The binder covered a largely helical surface of YtzC, a protein from Bacillales, where polar and charged side chains lay beside a hydrophobic stretch near the C-terminus.

Target sequence: MATRKSMDDFFQQCEDVIRFAQNEYNEANKQEHYNNDNYTEALNKIEETYNDLTGLAHSANGQQREQLHRMRLQLQQIQNSMILLDQ

Starting antibody Fv: VH: QVQLVQSGAEVKKPGSSVKVSCKASGGIFSYFSFHWVRQAPGQGLEWMGGIIIIDGTTDYNQRFKGRVTITADESTSTAYMELSSLRSEDTAVYYCARNNTFVKGVNHFAYWGQGTLVTVSS VL: DIVMTQTPLSLSVTPGQPASISCRSSQSLLQKYRVILLHWYLQKPGQSPQLLIYFVSYRVSGVPDRFSGSGSGTDFTLKISRVEAEDVGVYYCMQSAYSPYTFGQGTKLEIK

Folding the sequences together gives this model.
């Protein structure tokens, strides 16, 4: 069962992953010679965090589920941006 | 953490049908698509089709269209593949696999079931 | 249907030596995505397939960096810089750019 402190730590982790991925997405769009290693790391972290999030949703209360849902949409948004050309 | 557990091996006669189950745990079932890939003895991998859980959309390899039906039950987090009018060349190991992105139409399979051997013999 | 052609179909390698597996698609896999939907799987003896590399070159977490993927359009390559005993199995490329998704015939890697 997820505790309030455990959930708060996970939400901070999600925000960190989203920020990292957004930065790498922005850098990839700016640079002619972008380093693909960080783009790969960001995509891998998104997938790992998404899996962890979906596992925690089963044990979350209503308020926690709502916050997890918002985090999921943010992760989905950045993943879509990194994979799709014109989104 | 993510785990796909398939139903047990089956022995079938030609002309009959088989339905293989794939129970998923460790994630939210409705967020993903589930796919079926088979492997005849000593042969390569063949994609049969998949289902997007949230809206029930299916996509079938035309080689199997008319004989394969892929369904899912959200209440039990279980995907199913039914293959009808079985022939001896349908003897194979049948795998379920889950996509790894949330992007519709973008699939790569990071999570696989253990496989289900279906033997079709007279 | 897109035919994925792997060469060689069988490869016998002395431990510590490099290995290279080619995968060629019958049509370009370039699409509307920032990534190319070409993936590599390893099936070790008696096991289910496991994803090694997705989107041509993106190594799954935990896969050793001696594995690398490259290519674009119709020509793709999986390289193993130094083959180890645990690398034994059959390697498959798969395209998911167009339905039906199709796999290469497989390349069996053995230790010499």
């Amino acid at each position: 069962m997820a505790t309030r402190k455990s959930m708060d730590d996970f939400f901070q982790q999600c925000e960190d992953v989203i920020r990292f991925a957004q930065n790498e997405y922005n850098e990839a769009n700016k640079q002619e010679h972008y380093n693909n290693d960080n783009y790969t790391e960001a995509l891998n972290k998104i997938e790992e965090t998404y899996n962890d999030l979906t596992g925690l949703a089963h044990s979350a209360n209503g308020q926690q589920r709502e916050q997890l849902h918002r985090m999921r949409l943010q992760l989905q948004q950045i993943q879509n941006s990194m994979i799709l050309l014109d989104q | 953490q993510v785990q796909l557990v398939q139903s047990g091996a089956e022995v079938k006669k030609p002309g009959s049908s088989v339905k293989v189950s794939c129970k998923a745990s460790g994630g939210i079932f409705s967020y993903f698509s589930f796919h079926w890939v088979r492997q005849a003895p000593g042969q390569g991998l063949e994609w049969m089709g998949g289902i997007i859980i949230i809206d029930g959309t299916t996509d079938y390899n035309q080689r199997f269209k008319g004989r394969v039906t892929i369904t899912a039950d959200e209440s039990t987090s279980t995907a199913y593949m039914e293959l009808s009018s079985l022939r001896s060349e349908d003897t194979a190991v049948y795998y379920c696999a889950r996509n790894n992105t949330f992007v519709k139409g973008v699939n790569h399979f990071a999570y696989w079931g253990q496989g289900t051997l279906v033997t079709v013999s007279s | 249907d897109i035919v994925m052609t792997q060469t060689p179909l069988s490869l016998s390698v002395t431990p510590g030596q490099p290995a290279s597996i080619s995968c060629r698609s019958s049509q370009s896999l370039l699409q509307k995505y920032r990534v190319i939907l070409l993936h590599w799987y390893l099936q070790k003896p008696g096991q289910s397939p496991q994803l090694l590399i997705y989107f041509v070159s993106y190594r799954v977490s935990g896969v050793p960096d001696r594995f690398s993927g490259s290519g674009s359009g119709t020509d793709f390559t999986l390289k193993i810089s130094r083959v180890e005993a645990e690398d034994v199995g059959v390697y498959y490329c798969m395209q998911s750019a167009y339905s039906p998704y199709t796999f290469g015939q497989g390349t069996k890697l053995e230790i010499k």

Residues are numbered sequentially along each chain, not by an antibody scheme. All structures and binding effects described here were predicted by computation, and none was measured in an experiment.

At the start, VH lay against target Y50, T54 and R72, with CDR-H3 reaching E47, N51 and the Q76 to L84 region. VL covered target N36 to E48 with CDR-L2, and target S81 to L85 with CDR-L1.

## Candidate 1: VL V35L

Predicted affinity fell with VL V35L, and the starting design remained the parent. The valine, in CDR-L1, had only grazed target I83, and the leucine variant could not be placed reliably on the target. A longer side chain may have crowded the loop, but that faint contact did not explain the loss.

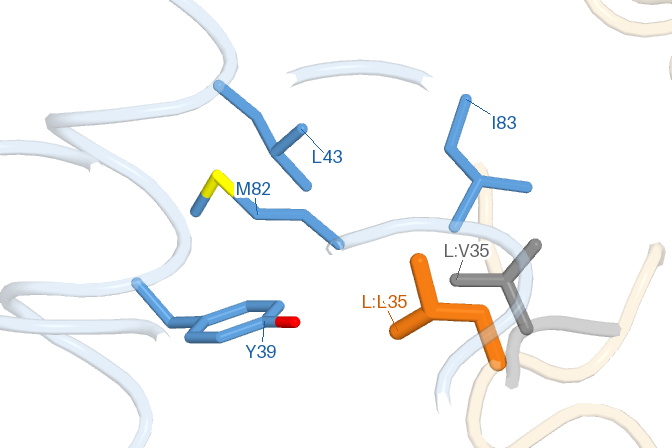
VL V35L near target Y39, L43, M82 and I83, with the old side chain in gray, the new one in orange and target residues in blue. In every panel, a dashed line is a polar contact in that particular model; the description keeps to bonds found in a majority of the models.

## Candidate 2: VH A110R

VH A110R left predicted binding about the same and was not kept. In CDR-H3, alanine had made no lasting contact, whereas arginine formed a salt bridge with target E47. VH F32 also gained packing on target T54, but VH Y31 lost its hydrogen bond to target R72, possibly offsetting the gains.

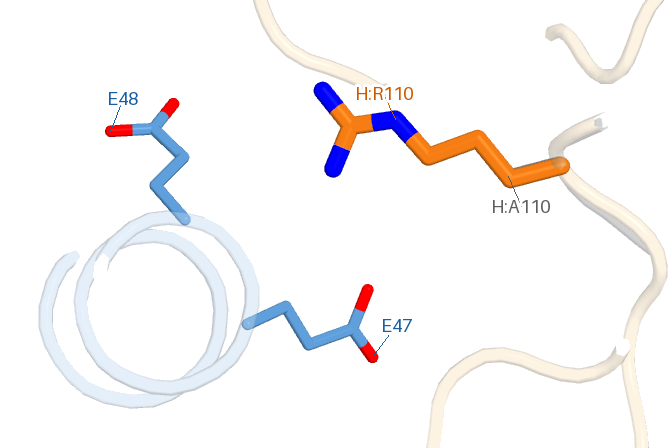
VH A110R with target E47 and E48.

## Candidate 3: VL R59Q

The modelled interface held steady under VL R59Q, so the parent stood. This CDR-L2 arginine had hydrogen-bonded to target N44 through its backbone, and glutamine only brushed that residue. The arginine side chain therefore seemed to contribute little.

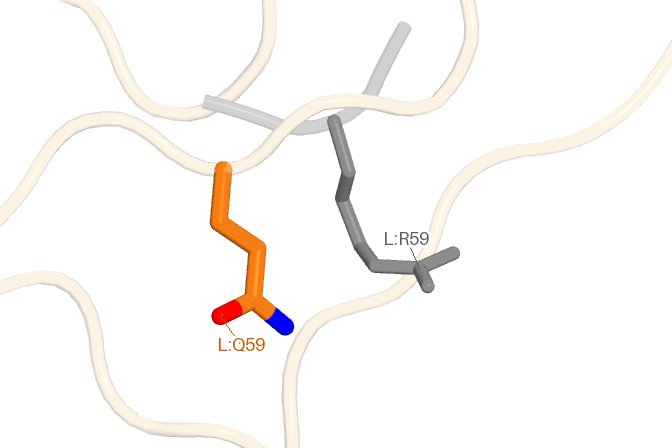
VL R59Q, with no target residue near enough to be drawn.

## Candidate 4: VH Y31L

VH Y31L made little difference to predicted affinity and was set aside. The CDR-H1 tyrosine had rested against target Y50, T54 and R72 and hydrogen-bonded to R72. Leucine kept only the packing on R72, suggesting that the ring's other contacts brought little net benefit.

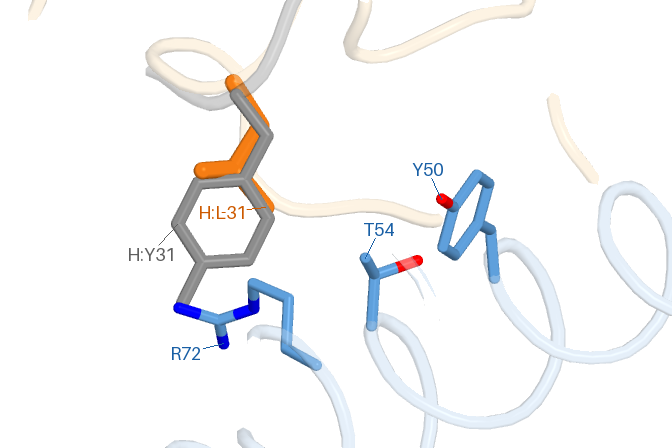
VH Y31L beside target Y50, T54 and R72.

## Candidate 5: VH Y31D

Predicted affinity rose with VH Y31D, and this candidate became the parent. Aspartate exchanged the tyrosine's contacts for a salt bridge with target R72 and a hydrogen bond to target Y50. A carboxylate probably suited this pairing of a positive charge and a hydroxyl donor better than a bulky neutral group did. Elsewhere, VH I28 gained packing on target R72, while VH R98 lost its hydrogen bond to target N51.

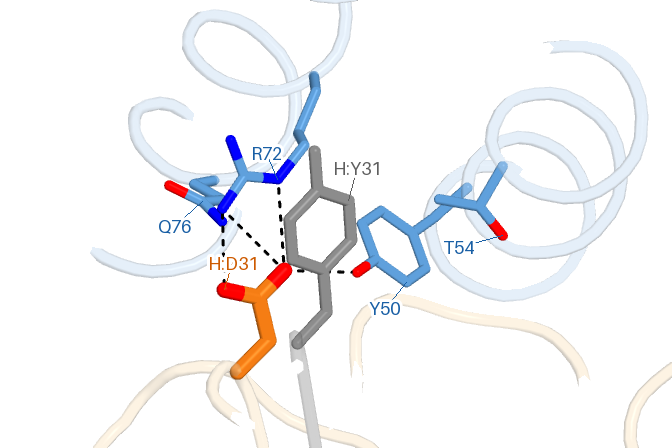
VH Y31D among target Y50, T54, R72 and Q76.

## Candidate 6: VH F102S + VH Y111L + VL R34L

With VH F102S + VH Y111L + VL R34L, the modelled interface deteriorated sharply, and the set was dropped. No dependable binding arrangement emerged. In the parent's CDR-H3, F102 had lain against target Y50, Q76 and Q79, and Y111 had hydrogen-bonded to target N51. VL R34, in CDR-L1, had held target S81 to L85 through packing and hydrogen bonds. Separate parts of the interface changed together, so no single mutation could be blamed.

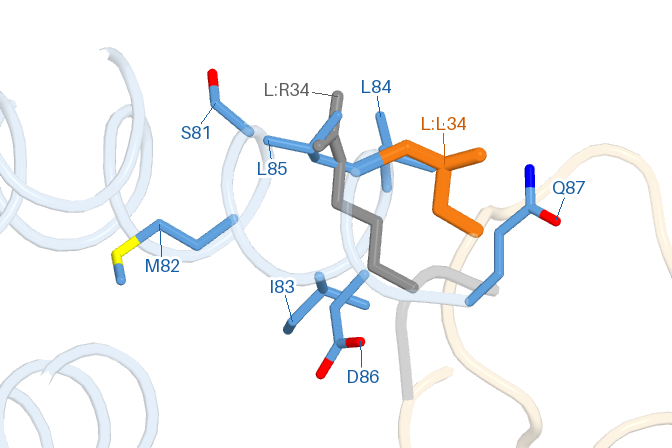
VL R34L along target residues S81 to Q87.

## Candidate 7: VL Y58Q

VL Y58Q was predicted to leave binding essentially unchanged and was not carried forward. The CDR-L2 tyrosine had covered target Y39, T40 and L43. Glutamine instead touched target T40 and N44 and hydrogen-bonded to T40 and the E41 backbone, apparently an even trade for the aromatic packing.

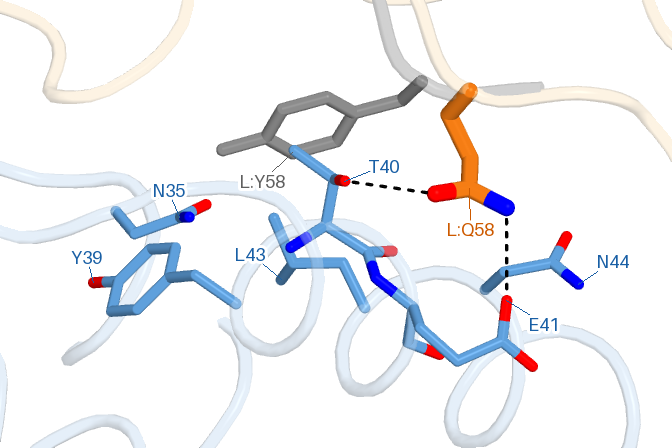
VL Y58Q facing target Y39, T40, E41, L43 and N44.

## Candidate 8: VH D31N

Predicted affinity fell steeply with VH D31N, so aspartate stayed. Asparagine, similar in size but uncharged, could not reproduce the salt bridge to target R72, and the complex was no longer modelled with confidence. The lost charge probably mattered, but it was not a full explanation, since neutral tyrosine and leucine had both allowed a defined complex.

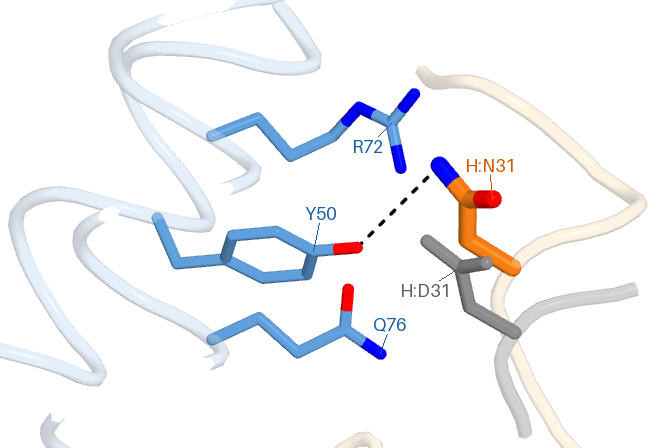
VH D31N near target Y50, R72 and Q76.

## Candidate 9: VH R98H

VH R98H was predicted to diminish binding and was discarded. At the base of CDR-H3, arginine had only skimmed target N51, and histidine made no persistent contact. VH T101 gained a hydrogen bond to target E47 and packing on Q79, while VH F32 lost its packing on target Y50. These shifts suggested an indirect effect on loop positioning.

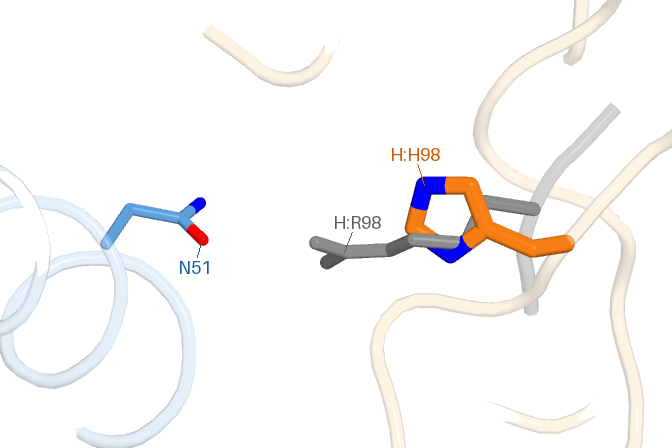
VH R98H with target N51.

## Candidate 10: VH A110R

On the parent carrying VH D31, VH A110R improved the modelled interface and was kept. Where alanine had made no steady contact, arginine lay against target E47 and formed a salt bridge with it, with no losses elsewhere. In candidate 2, the same mutation had cost the hydrogen bond from VH Y31 to target R72. Aspartate at that position may have removed the trade-off.

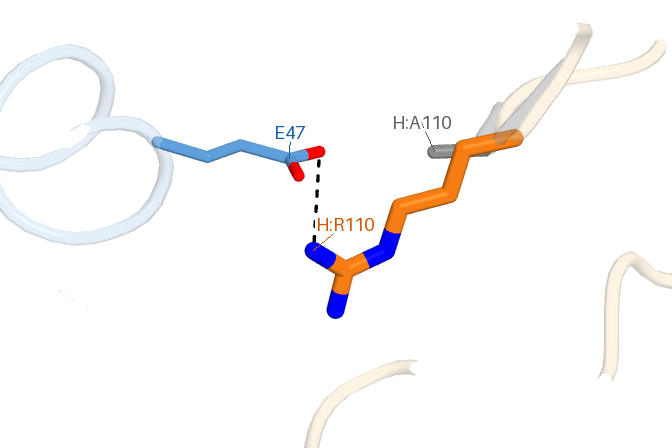
VH A110R beside target E47.

## Candidate 11: VH N99T + VH F102P + VL Y58A

Together, VH N99T + VH F102P + VL Y58A were predicted to boost binding, and all three passed into the parent. VH position 99, in CDR-H3, made no stable target contact with either side chain. VH P102 still rested on target Y50 and Q76 but lacked the phenylalanine's packing and backbone hydrogen bond to Q79. VL A58 touched only target T40, giving up N36, Y39 and L43.

Target Q79 was taken up by a hydrogen bond from VH T101 and packing from VH V103, and VH H108 settled against target E47. Some other VH contacts, to target Y50, Q76 and I83, disappeared. Proline may have stiffened CDR-H3 in a useful shape, but the gain could not be assigned to any one mutation.

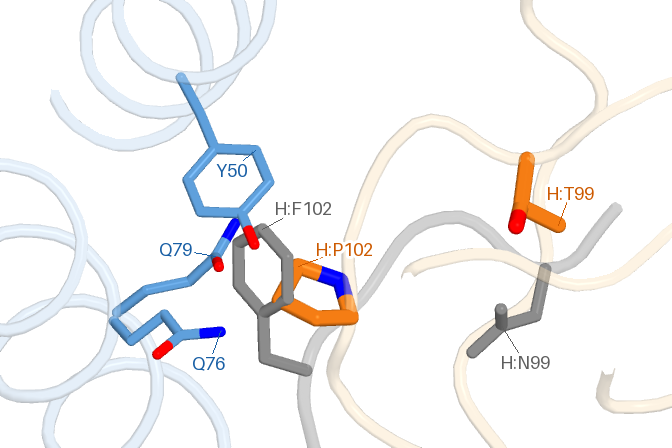
VH N99T + VH F102P with target Y50, Q76 and Q79.

## Candidate 12: VL S57R

Predicted affinity stayed level with VL S57R, and the parent kept its serine. That CDR-L2 residue had hydrogen-bonded to target T40. Arginine stretched across target N35, N36 and T40 and formed a salt bridge with D37, while VH R98 regained its hydrogen bond to target N51. The cost of ordering and desolvating a long charged side chain may have cancelled these gains.

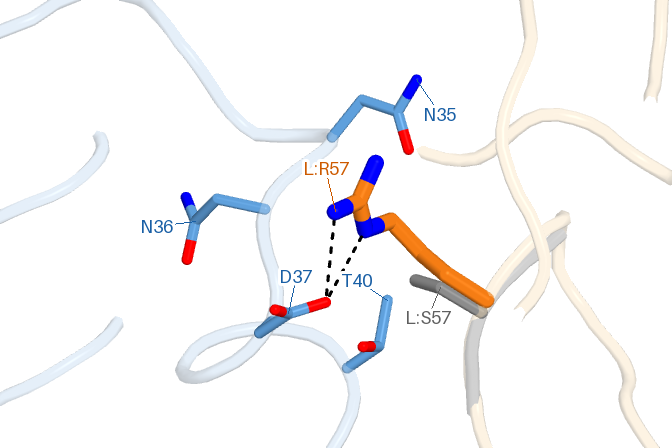
VL S57R near target N35, N36, D37 and T40.

## Candidate 13: VL R34F

The modelled interface deteriorated under VL R34F, which was not retained. Phenylalanine preserved much of the packing around target M82 to L85, along with the main-chain hydrogen bond to I83. It lost contact with target Y25, as well as the arginine's hydrogen bonds to target Y34 and the backbone of S81 and L84. This site appeared to need hydrogen-bond donors as well as bulk.

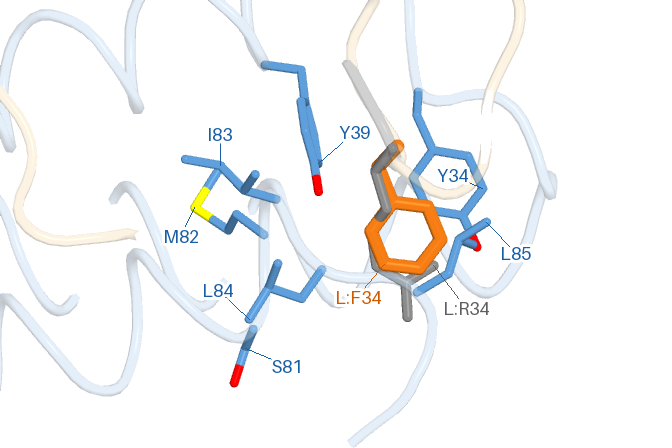
VL R34F among target Y34, Y39 and S81 to L85.

## Candidate 14: VL R34Y + VL Y54F + VL V60W

VL R34Y + VL Y54F + VL V60W was predicted to diminish binding greatly, leaving the parent in place. Like phenylalanine, tyrosine at VL 34 kept most of the packing but none of the arginine's side-chain hydrogen bonds. In the framework, VL F54 still touched target N44 and E47 but had no hydroxyl to bond with them. VL W60, in CDR-L2, pressed against target E47 and E48, whereas valine had hardly reached N44.

Hydrogen bonds from VL S57, S61 and G71 also vanished. The broad loss of polar contacts plausibly drove the decline, though each mutation's share was unresolved.

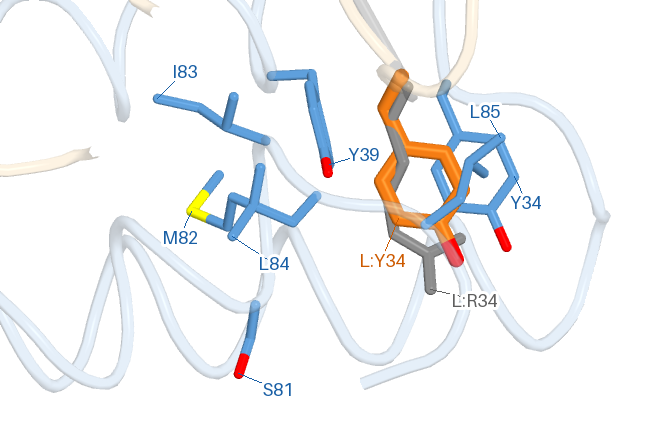
VL R34Y beside target Y34, Y39 and S81 to L85.

## Candidate 15: VL K32Y + VL Y54N + VL S61H

With VL K32Y + VL Y54N + VL S61H, predicted affinity fell, and the parent was unchanged. VL position 32, in CDR-L1, only brushed target L85 before and after. The shorter VL N54 kept a hydrogen bond to target N44 but lost the ring's packing and the bond to E47. VL H61, in CDR-L2, stayed against target E48 without the serine's hydrogen bonds to N44 and E48. New hydrogen bonds from VH R98 and N100 apparently did not compensate, although the mutations were not tested separately.

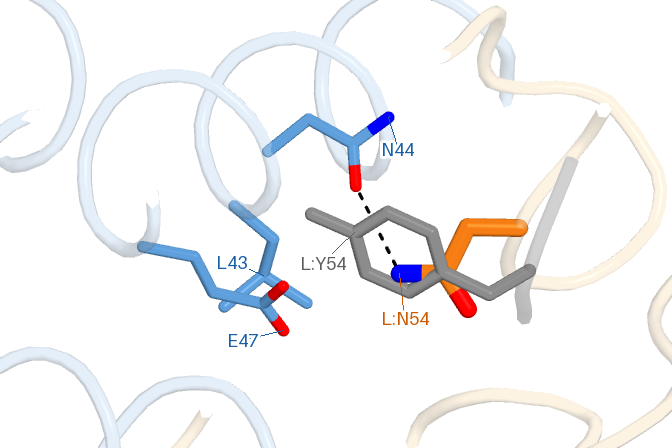
VL Y54N facing target L43, N44 and E47.

## The resulting design

Candidate 11 was the best overall, carrying VH Y31D + VH N99T + VH F102P + VH A110R + VL Y58A. Its predicted binding was far better than that of the starting design, and its interface was modelled with moderate confidence.

Final sequence: VH: QVQLVQSGAEVKKPGSSVKVSCKASGGIFSDFSFHWVRQAPGQGLEWMGGIIIIDGTTDYNQRFKGRVTITADESTSTAYMELSSLRSEDTAVYYCARTNTPVKGVNHFRYWGQGTLVTVSS VL: DIVMTQTPLSLSVTPGQPASISCRSSQSLLQKYRVILLHWYLQKPGQSPQLLIYFVSARVSGVPDRFSGSGSGTDFTLKISRVEAEDVGVYYCMQSAYSPYTFGQGTKLEIK

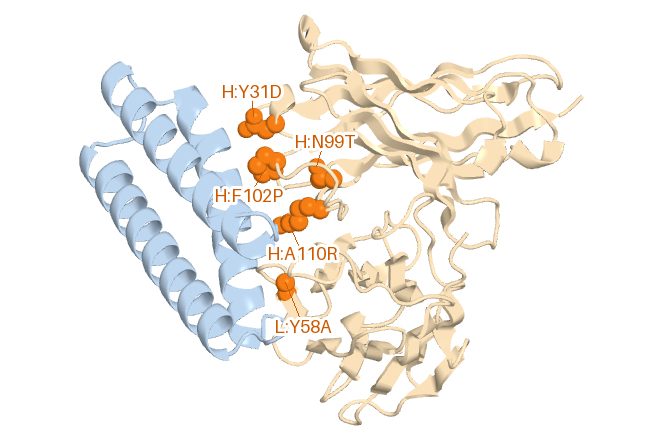
The whole final complex, with the target in pale blue, the binder in pale orange and side chains that differ from the start as orange spheres.

## What the predictions favored

The clearest preferences were for aspartate at VH 31, meeting target R72 and Y50, and arginine at VL 34, combining packing with hydrogen bonds along target S81 to L85. Arginine at VH 110 helped once VH D31 was present, although its salt bridge to target E47 was not among the final model's contacts.

In the favored design, nonpolar VH P102 and V103 covered target Y50, Q76, Q79, I83 and L84, and VL F55 lay against target L43 and I83. Hydroxyl-bearing VL Y54, VL S61 and VH Y111 hydrogen-bonded to the polar strip of target N44, E47, E48 and N51, though their value was tested only in combinations.

The predictions argued against asparagine at VH 31, histidine at VH 98, leucine at VL 35, and hydrophobic or aromatic replacements at VL 34. VL 57 to 59 tolerated substitution, but adding contacts there, even a salt bridge, did not by itself raise predicted affinity.